Notes on a nanobody interface: side chains against the IrrE N-terminal-like domain

The target is an IrrE N-terminal-like domain-containing protein from Micrococcales. Every structure and every effect on binding in these notes is computed by a prediction model, not measured in a laboratory.

Target sequence: MDPELVALAEEMGWHVVYRDLGRRSGEVRSGGVIVINPRKGYLTQRMTLAHELGHVALGHDWGTRHDAAADERAADIWAAGVLIKPDDYRMAEEIVGSHPGALAKELGVTAGLVVYWQQHHQRRGTFLRVVRPAS

Starting nanobody sequence: QVQLQESGGGLVQAGGSLRLSCAASGRIGSINVMGWYRQAPGKERELVATISNDGRTNYADSVRGRFTIARDNAKNTVYLQMNSLNPEDTAVYYCNAIGYDPGEGKFVAYWGQGTQVTVSS

Here is the predicted structure of the unmutated complex.
């Protein structure tokens, strides 16, 4: 698993645990726990964690039911901003061009997330920052 | 810059009640979700409850039916009504908020300093 992404989850107050979930890739459980299916490949696990963190950041309902396609889309847009760093995108684009399929392979994400990134995140400034009390 | 100010903690006997408050102050863009976490000595921090700006609530199973979260969006303040307290609820309770800061162009997570809740048997 991507250690920077796990560290981000912990900074947001969420613990990442690994359990076999059959066909499902992940879920949010009560008490601030995100469950990731270790039977899935690395890229699937990484994208799943970013997606679930999107639900957390946007205040969506916990559990396995995500009632609205809009909530799923919003979580993926959020995940794209976390997973695709602007410098990495720029370097990938110089190597393989701007086609989402080629960029997805180079960046280790799906073409759908690349499209979301191109539409919503091509400028800087979509990363989550944690603010602690000053004292 | 946003600050979270918790209040309402203290010592209470088992079976009692407390109401925690957390006010967000400063330059607040859009706070999407506010919530309460708790950490007892020697244990991992646990998410207790969250509330979104559109009123969706989530509760940990350990507190469902006993705790109620409410939010005043005009004041960017969240409240946690804690009823039927037992000694296992003893912890430092932390306020948390996640929102978009237009000055920084980013989502930001904010944490309070915490307030002690102690439930005696």
């Amino acid at each position: 698993m991507d250690p920077e992404l796990v560290a981000l989850a912990e900074e947001m107050g969420w613990h990442v645990v690994y359990r076999d979930l059959g066909r499902r890739s992940g879920e949010v459980r009560s008490g601030g726990v995100i469950v990731i299916n270790p039977r899935k490949g690395y890229l699937t696990q990484r994208m799943t964690l970013a997606h679930e963190l999107g639900h957390v950041a946007l205040g969506h309902d916990w559990g396995t039911r995500h009632d609205a396609a809009a909530d799923e889309r919003a979580a993926d847009i959020w995940a794209a901003g976390v997973l695709i760093k602007p410098d990495d995108y720029r370097m990938a684009e110089e190597i393989v061009g701007s086609h989402p399929g080629a960029l997805a392979k180079e960046l280790g994400v799906t073409a759908g997330l690349v499209v979301y990134w191109q539409q919503h995140h091509q400028r800087r400034g979509t990363f989550l920052r944690v603010v602690r009390p000053a004292s | 810059q946003v600050q979270l100010q918790e209040s309402g903690g203290g010592l209470v006997q088992a079976g009692g009640s407390l109401r925690l408050s957390c006010a967000a102050s400063g330059r607040i863009g859009s706070i999407n979700v506010m919530g309460w976490y708790r950490q007892a000595p020697g244990k991992e921090r646990e998410l207790v409850a969250t509330i979104s700006n559109d009123g969706r609530t989530n509760y940990a199973d350990s507190v469902r039916g006993r705790f109620t979260i409410a939010r005043d969006n005009a004041k960017n303040t969240v409240y946690l009504q804690m009823n039927s307290l037992n000694p296992e609820d003893t912890a430092v309770y932390y306020c948390n908020a996640i929102g978009y800061d237009p000055g920084e162009g980013k989502f930001v997570a904010y944490w309070g300093q915490g307030t002690q809740v102690t439930v005696s048997s």

The site poses a mixed chemical problem. Nonpolar surface (Ala57, Leu58, Trp78) lies near acidic residues such as Asp71, and stretches of exposed backbone offer hydrogen bonds. A binder must bury the first, pair with the second and satisfy the third. In the starting model, CDR2 covers the target around Gly59 to Trp62, while CDR3 lies against Ala57, Leu58 and Trp78 and pairs backbone to backbone with Arg129 and Val131. Each variant below is compared with the reference, the best design so far.

1. The first swap is I98K, in CDR3. In the reference, the starting design, Ile98 packs against the target's Ala57. The variant is predicted to be strongly deleterious. The model settles on no reliable placement, so there are no new contacts to read. A likely reason is that lysine brings a charge to a spot where a nonpolar side chain met a nonpolar neighbour.

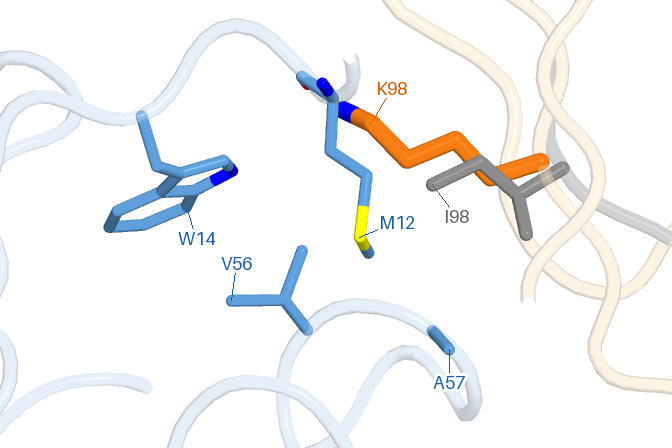
Close-up of I98K laid onto the earlier design's pose, with the old side chain gray, the new one orange and the target's Met12, Trp14, Val56 and Ala57 blue. Here and below, any dashes link polar atoms that lie close in one sampled model; the text follows the consensus of the predictions, so the two can differ.

2. Next comes F107W, also in CDR3. Phe107 packs on the target's Leu58 and Trp78, and its backbone pairs with that of Arg129. The variant comes out ahead in the prediction and becomes the reference, so Trp107 is carried forward. Trp107 keeps those contacts and adds Ala57, Phe127 and Leu128, plus backbone pairing with Phe127. The larger aromatic ring probably covers more nonpolar surface.

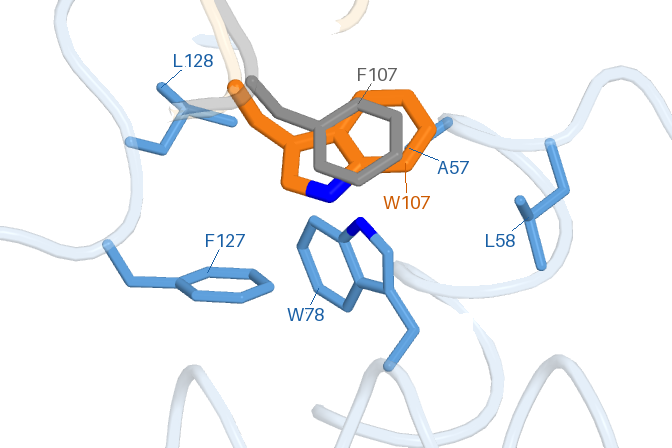
Close-up of F107W with the target's Ala57, Leu58, Trp78, Phe127 and Leu128.

3. Y59L tests the edge of CDR2, where Tyr59 only grazes the target's Trp62. The swap is predicted to be neutral, and the reference stands. Leu59 touches Trp62 just as lightly, although the backbone hydrogen bond from the binder's Arg45 to His15 disappears. A side chain with so little contact probably has little to lose.

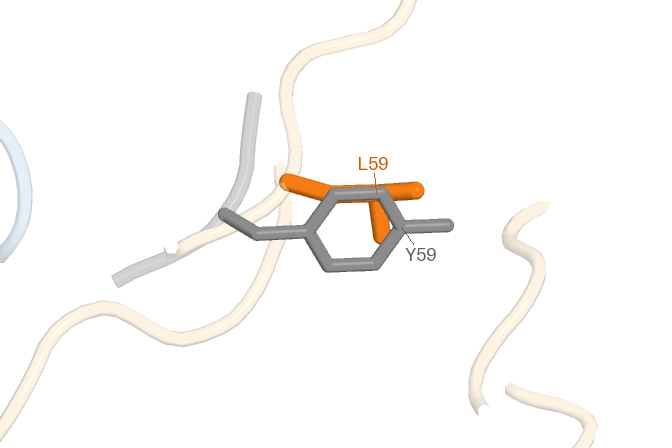
Close-up of Y59L, with no target residue close enough to be drawn.

4. Three swaps arrive together: S52Q + V108M + A109G. Ser52 packs on the target's Gly59, Val108 packs on Arg129 and Val131, and Ala109 pairs through its backbone with those same two residues while packing on Val130. The variant is predicted to impair binding severely, so the reference is kept. The binder shifts: Gln52 stays on Gly59, Met108 makes only marginal contact with Glu11, and Gly109 now pairs through its backbone with Glu11. Leu47 also loses its backbone pairing with Gly31. The swaps cannot be judged separately here.

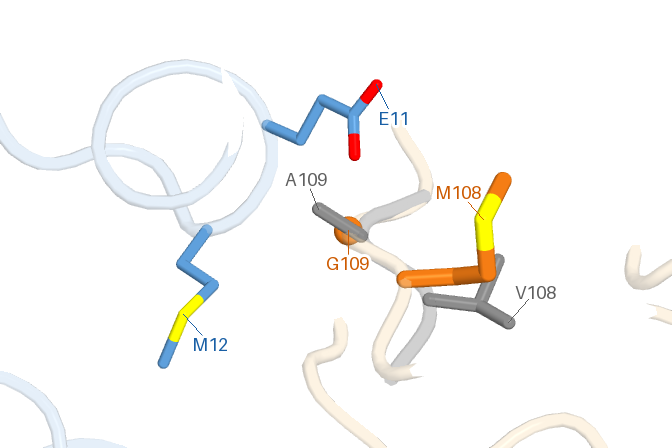
Close-up of A109G and V108M, the old binder laid onto the new pose, with the target's Glu11 and Met12.

5. S52T revisits CDR2 with a single swap at Ser52, which sits on the target's Gly59. It comes out behind in the prediction, and the reference is unchanged. Thr52 still packs on Gly59, but Trp107 loses its contact with Phe127. The extra bulk may be slightly too much for a tight spot, though the contacts alone do not prove it.

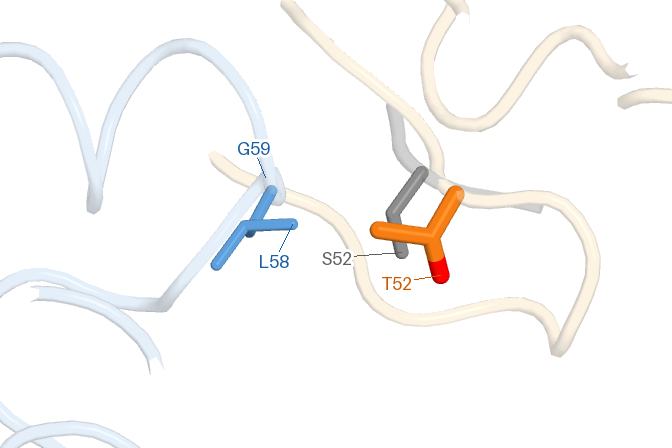
Close-up of S52T with the target's Leu58 and Gly59.

6. N58D changes a CDR2 residue with a clear job: the side chain of Asn58 hydrogen-bonds to the backbone of the target's His60 and Trp62, and also packs on Trp62. The variant is expected to be a much weaker binder, and the reference stays. No dependable pose emerges, so no replacement contacts can be described. The likely problem is a negative charge in place of a neutral amide, close to the target's Asp61.

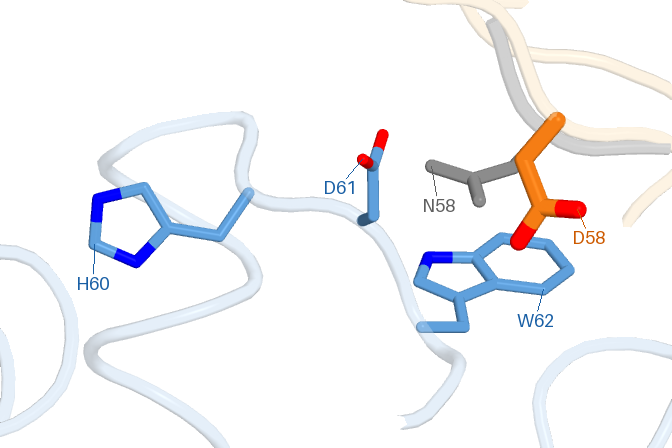
Close-up of N58D laid onto the earlier design's pose, with the target's His60, Asp61 and Trp62.

7. S52Y places a large aromatic ring where Ser52 meets Gly59. Predicted binding drops sharply, leaving the reference in place. Tyr52 still packs on Gly59, and Arg56 gains a hydrogen bond to that residue's backbone. However, Tyr37 loses its hydrogen bond to the backbone of Met12, and Leu47 loses its packing on Trp62. Size is the probable culprit, in line with the milder loss for threonine.

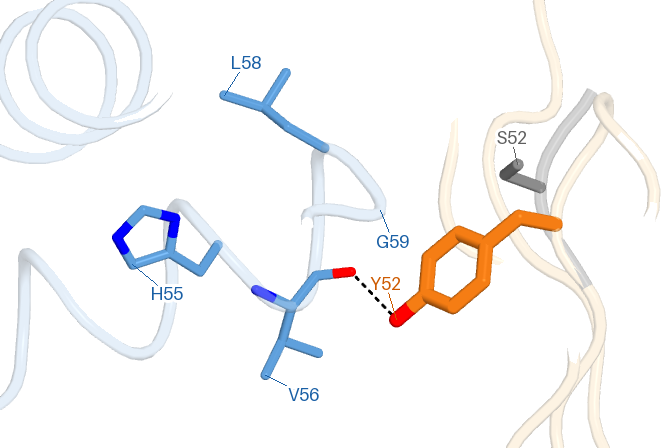
Close-up of S52Y with the target's His55, Val56, Leu58 and Gly59.

8. The next variant combines T57A + Y59I + A109D. Thr57 and Tyr59 have only fringe contact, with Asp61 and Trp62 respectively, whereas Ala109 pairs through its backbone with Arg129 and Val131 and packs on Val130. The combination is predicted to be strongly deleterious, and the reference remains. The model gives no trustworthy placement, so the contacts do not show which swap is responsible.

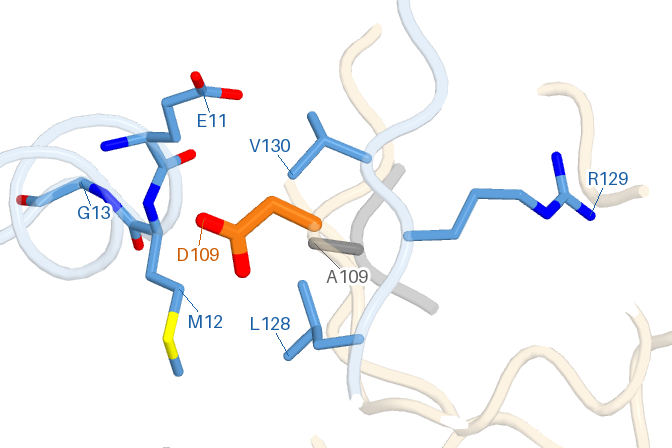
Close-up of A109D laid onto the earlier design's pose, with the target's Glu11, Met12, Gly13, Leu128, Arg129 and Val130.

9. V33R + R56N + V108D touches three loops. Val33 packs on the target's Gly59; Arg56 packs on His60 and forms a salt bridge with Asp71, though it also sits near the like-charged Arg65; Val108 packs on Arg129 and Val131. This variant falls far behind in the prediction, and the reference holds. Again the pose is too uncertain to interpret. Losing the positive partner of Asp71 may contribute, but nothing here isolates it.

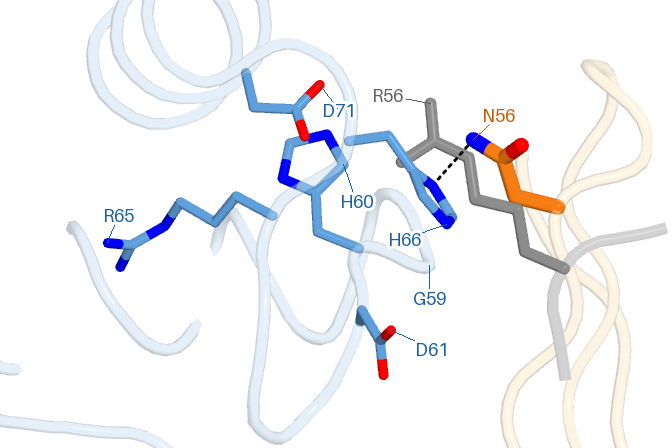
Close-up of R56N with the target's Gly59, His60, Asp61, Arg65, His66 and Asp71.

10. W107M replaces the tryptophan that covers Ala57, Leu58, Trp78, Phe127 and Leu128. The variant is predicted to impair binding, so Trp107 stays in the reference. Met107 holds no lasting contact with the target, and Arg56 no longer packs on His60. Methionine is nonpolar but lacks a broad aromatic ring, which is probably what this surface rewards.

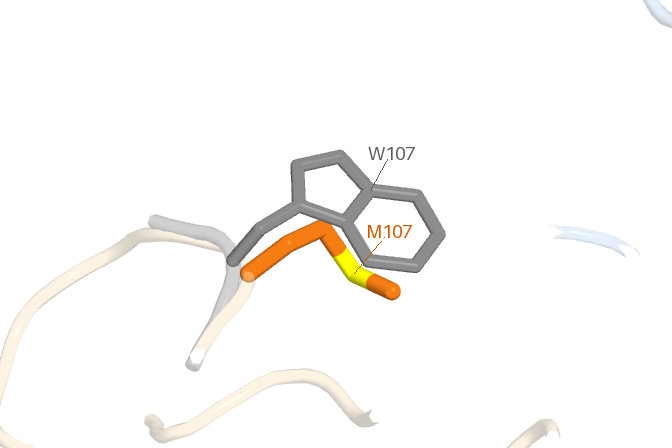
Close-up of W107M, the old binder laid onto the new pose, with no target residue close enough to be drawn.

11. Y59R puts a positive charge at the CDR2 edge, where Tyr59 brushes Trp62. The prediction calls it neutral, and the reference does not change. Arg59 also only brushes Trp62. Elsewhere, Tyr37 gains a hydrogen bond to the backbone of Gly13 and Ile98 gains packing on Met12, while Glu104 loses its salt bridge with Arg129. These changes may roughly cancel.

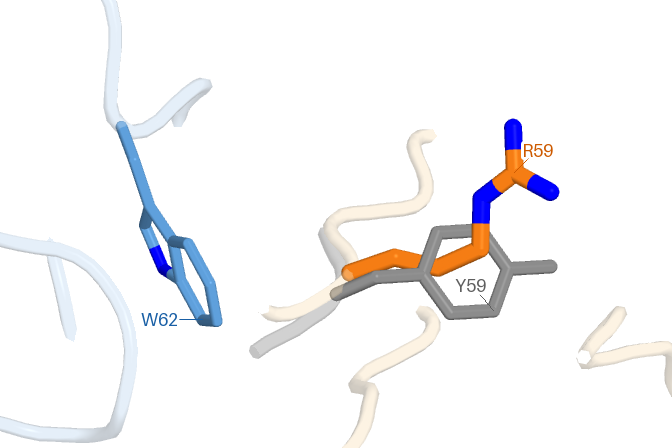
Close-up of Y59R with the target's Trp62.

12. Y59K + K106R + V108A are made together. Tyr59 has its slight contact with Trp62, Lys106 hydrogen-bonds to Thr126, and Val108 packs on Arg129 and Val131. The variant is expected to be a stronger binder and becomes the reference, carrying Lys59, Arg106 and Ala108 alongside Trp107. The pose shifts. Arg106 forms a salt bridge with Glu11, Ala109 packs on Glu11 and hydrogen-bonds to it through its backbone, and Ile98 packs on Met12. Lys59 and Ala108 have only slight contact. The new charge pair may help, but the credit is shared until a swap is tested alone.

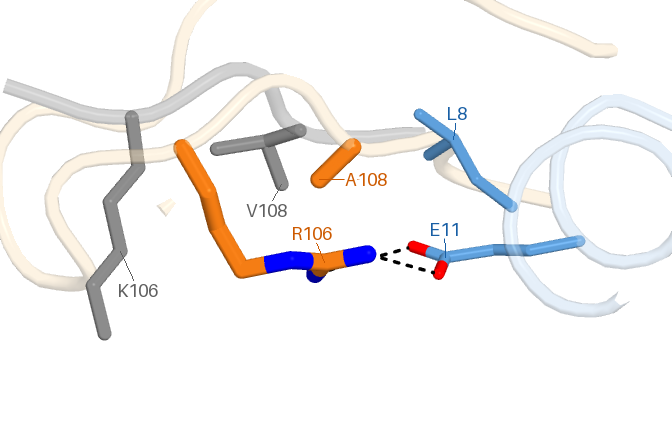
Close-up of K106R and V108A, the old binder laid onto the new pose, with the target's Leu8 and Glu11.

13. R106K does test one alone, replacing the arginine that pairs with Glu11. It comes out behind in the prediction, so Arg106 is retained. Lys106 finds no stable partner on the target, and the backbone hydrogen bond from Ala109 to Glu11 is lost. Since both side chains are positive, charge alone seems insufficient; arginine's larger charged group probably suits Glu11 better.

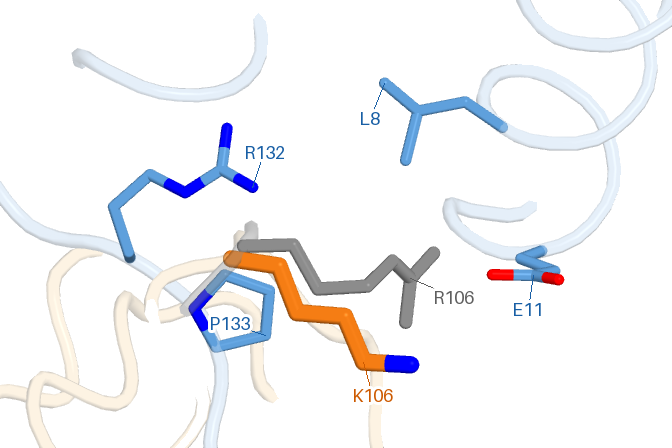
Close-up of R106K with the target's Leu8, Glu11, Arg132 and Pro133.

14. K59Y returns position 59 to tyrosine, replacing a lysine that just reaches Trp62. The swap is predicted to be beneficial, and the new reference carries Tyr59, Arg106, Trp107 and Ala108. Tyr59 lightly meets Ser30 and Trp62, while Asn96 gains a side-chain hydrogen bond to the backbone of Met12. The direct contacts are too slight to explain the gain with confidence.

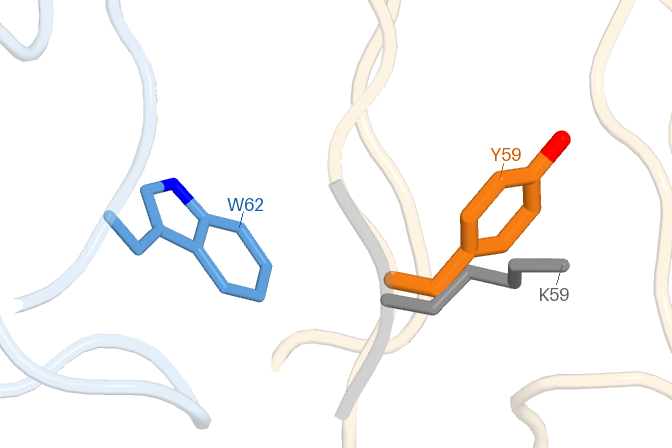
Close-up of K59Y with the target's Trp62.

15. The last variant joins N53D + G103A + A108V. Asn53 and Gly103 have no lasting contact with the target, and Ala108 only skims Glu11. The variant is predicted to be deleterious, and the reference survives. In a shifted pose, Val108 packs on Val131 and Glu44 hydrogen-bonds to His15, but Asn96 and Ile98 lose Met12, and Tyr37 loses its hydrogen bond to the backbone of Gly13. These losses may outweigh the gains; no single swap can be blamed.

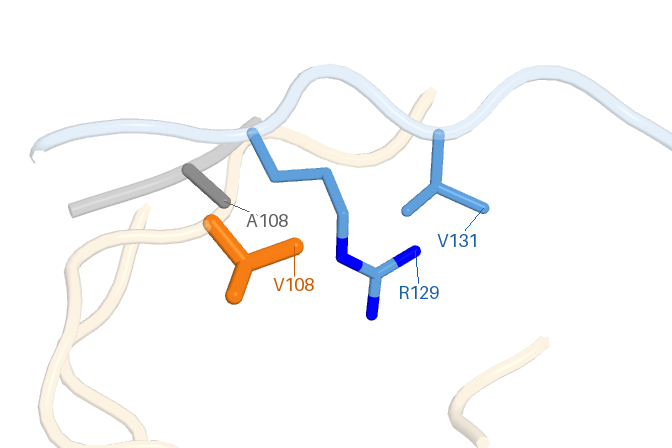
Close-up of A108V, the old binder laid onto the new pose, with the target's Arg129 and Val131.

The best design overall is therefore variant 14. It differs from the start by K106R + F107W + V108A, and is predicted to bind much better than the starting nanobody.

Final nanobody sequence: QVQLQESGGGLVQAGGSLRLSCAASGRIGSINVMGWYRQAPGKERELVATISNDGRTNYADSVRGRFTIARDNAKNTVYLQMNSLNPEDTAVYYCNAIGYDPGEGRWAAYWGQGTQVTVSS

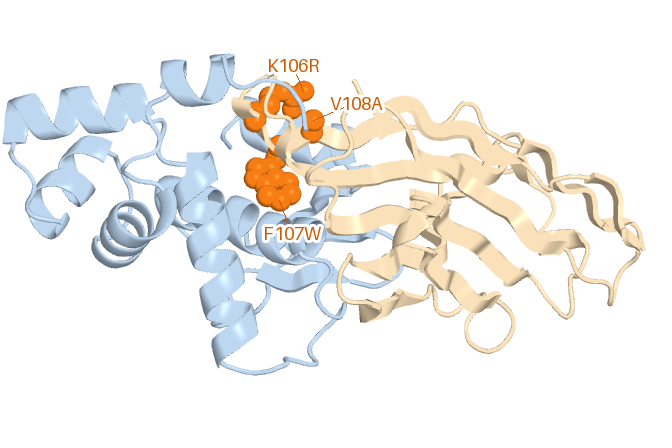
The whole final complex, target pale blue and binder pale orange, with the side chains changed by K106R, F107W and V108A as orange spheres.

What does this target want from a binder? The predictions favor a broad aromatic side chain at 107, against Ala57 and Trp78: tryptophan ranks above both phenylalanine and methionine. At 106 they favor arginine, paired with Glu11; lysine falls short in the same setting. Position 98 wants a nonpolar side chain, and lysine there is costly. In CDR2, position 58 should keep asparagine, whose side chain reaches the backbone of His60 and Trp62, and a negative charge there is best avoided. Position 52 should stay small, because threonine costs something and tyrosine far more. Position 59 tolerates leucine or arginine in the earlier pose, but tyrosine beats lysine in the final one.

Some lessons stay tentative. Arg56 forms salt bridges with Asp61 and Asp71 in the final model, which argues for a positive charge there, but its loss was only tested alongside other swaps. The same caution applies to alanine at 108 and 109: the final design has both, yet neither was tested alone.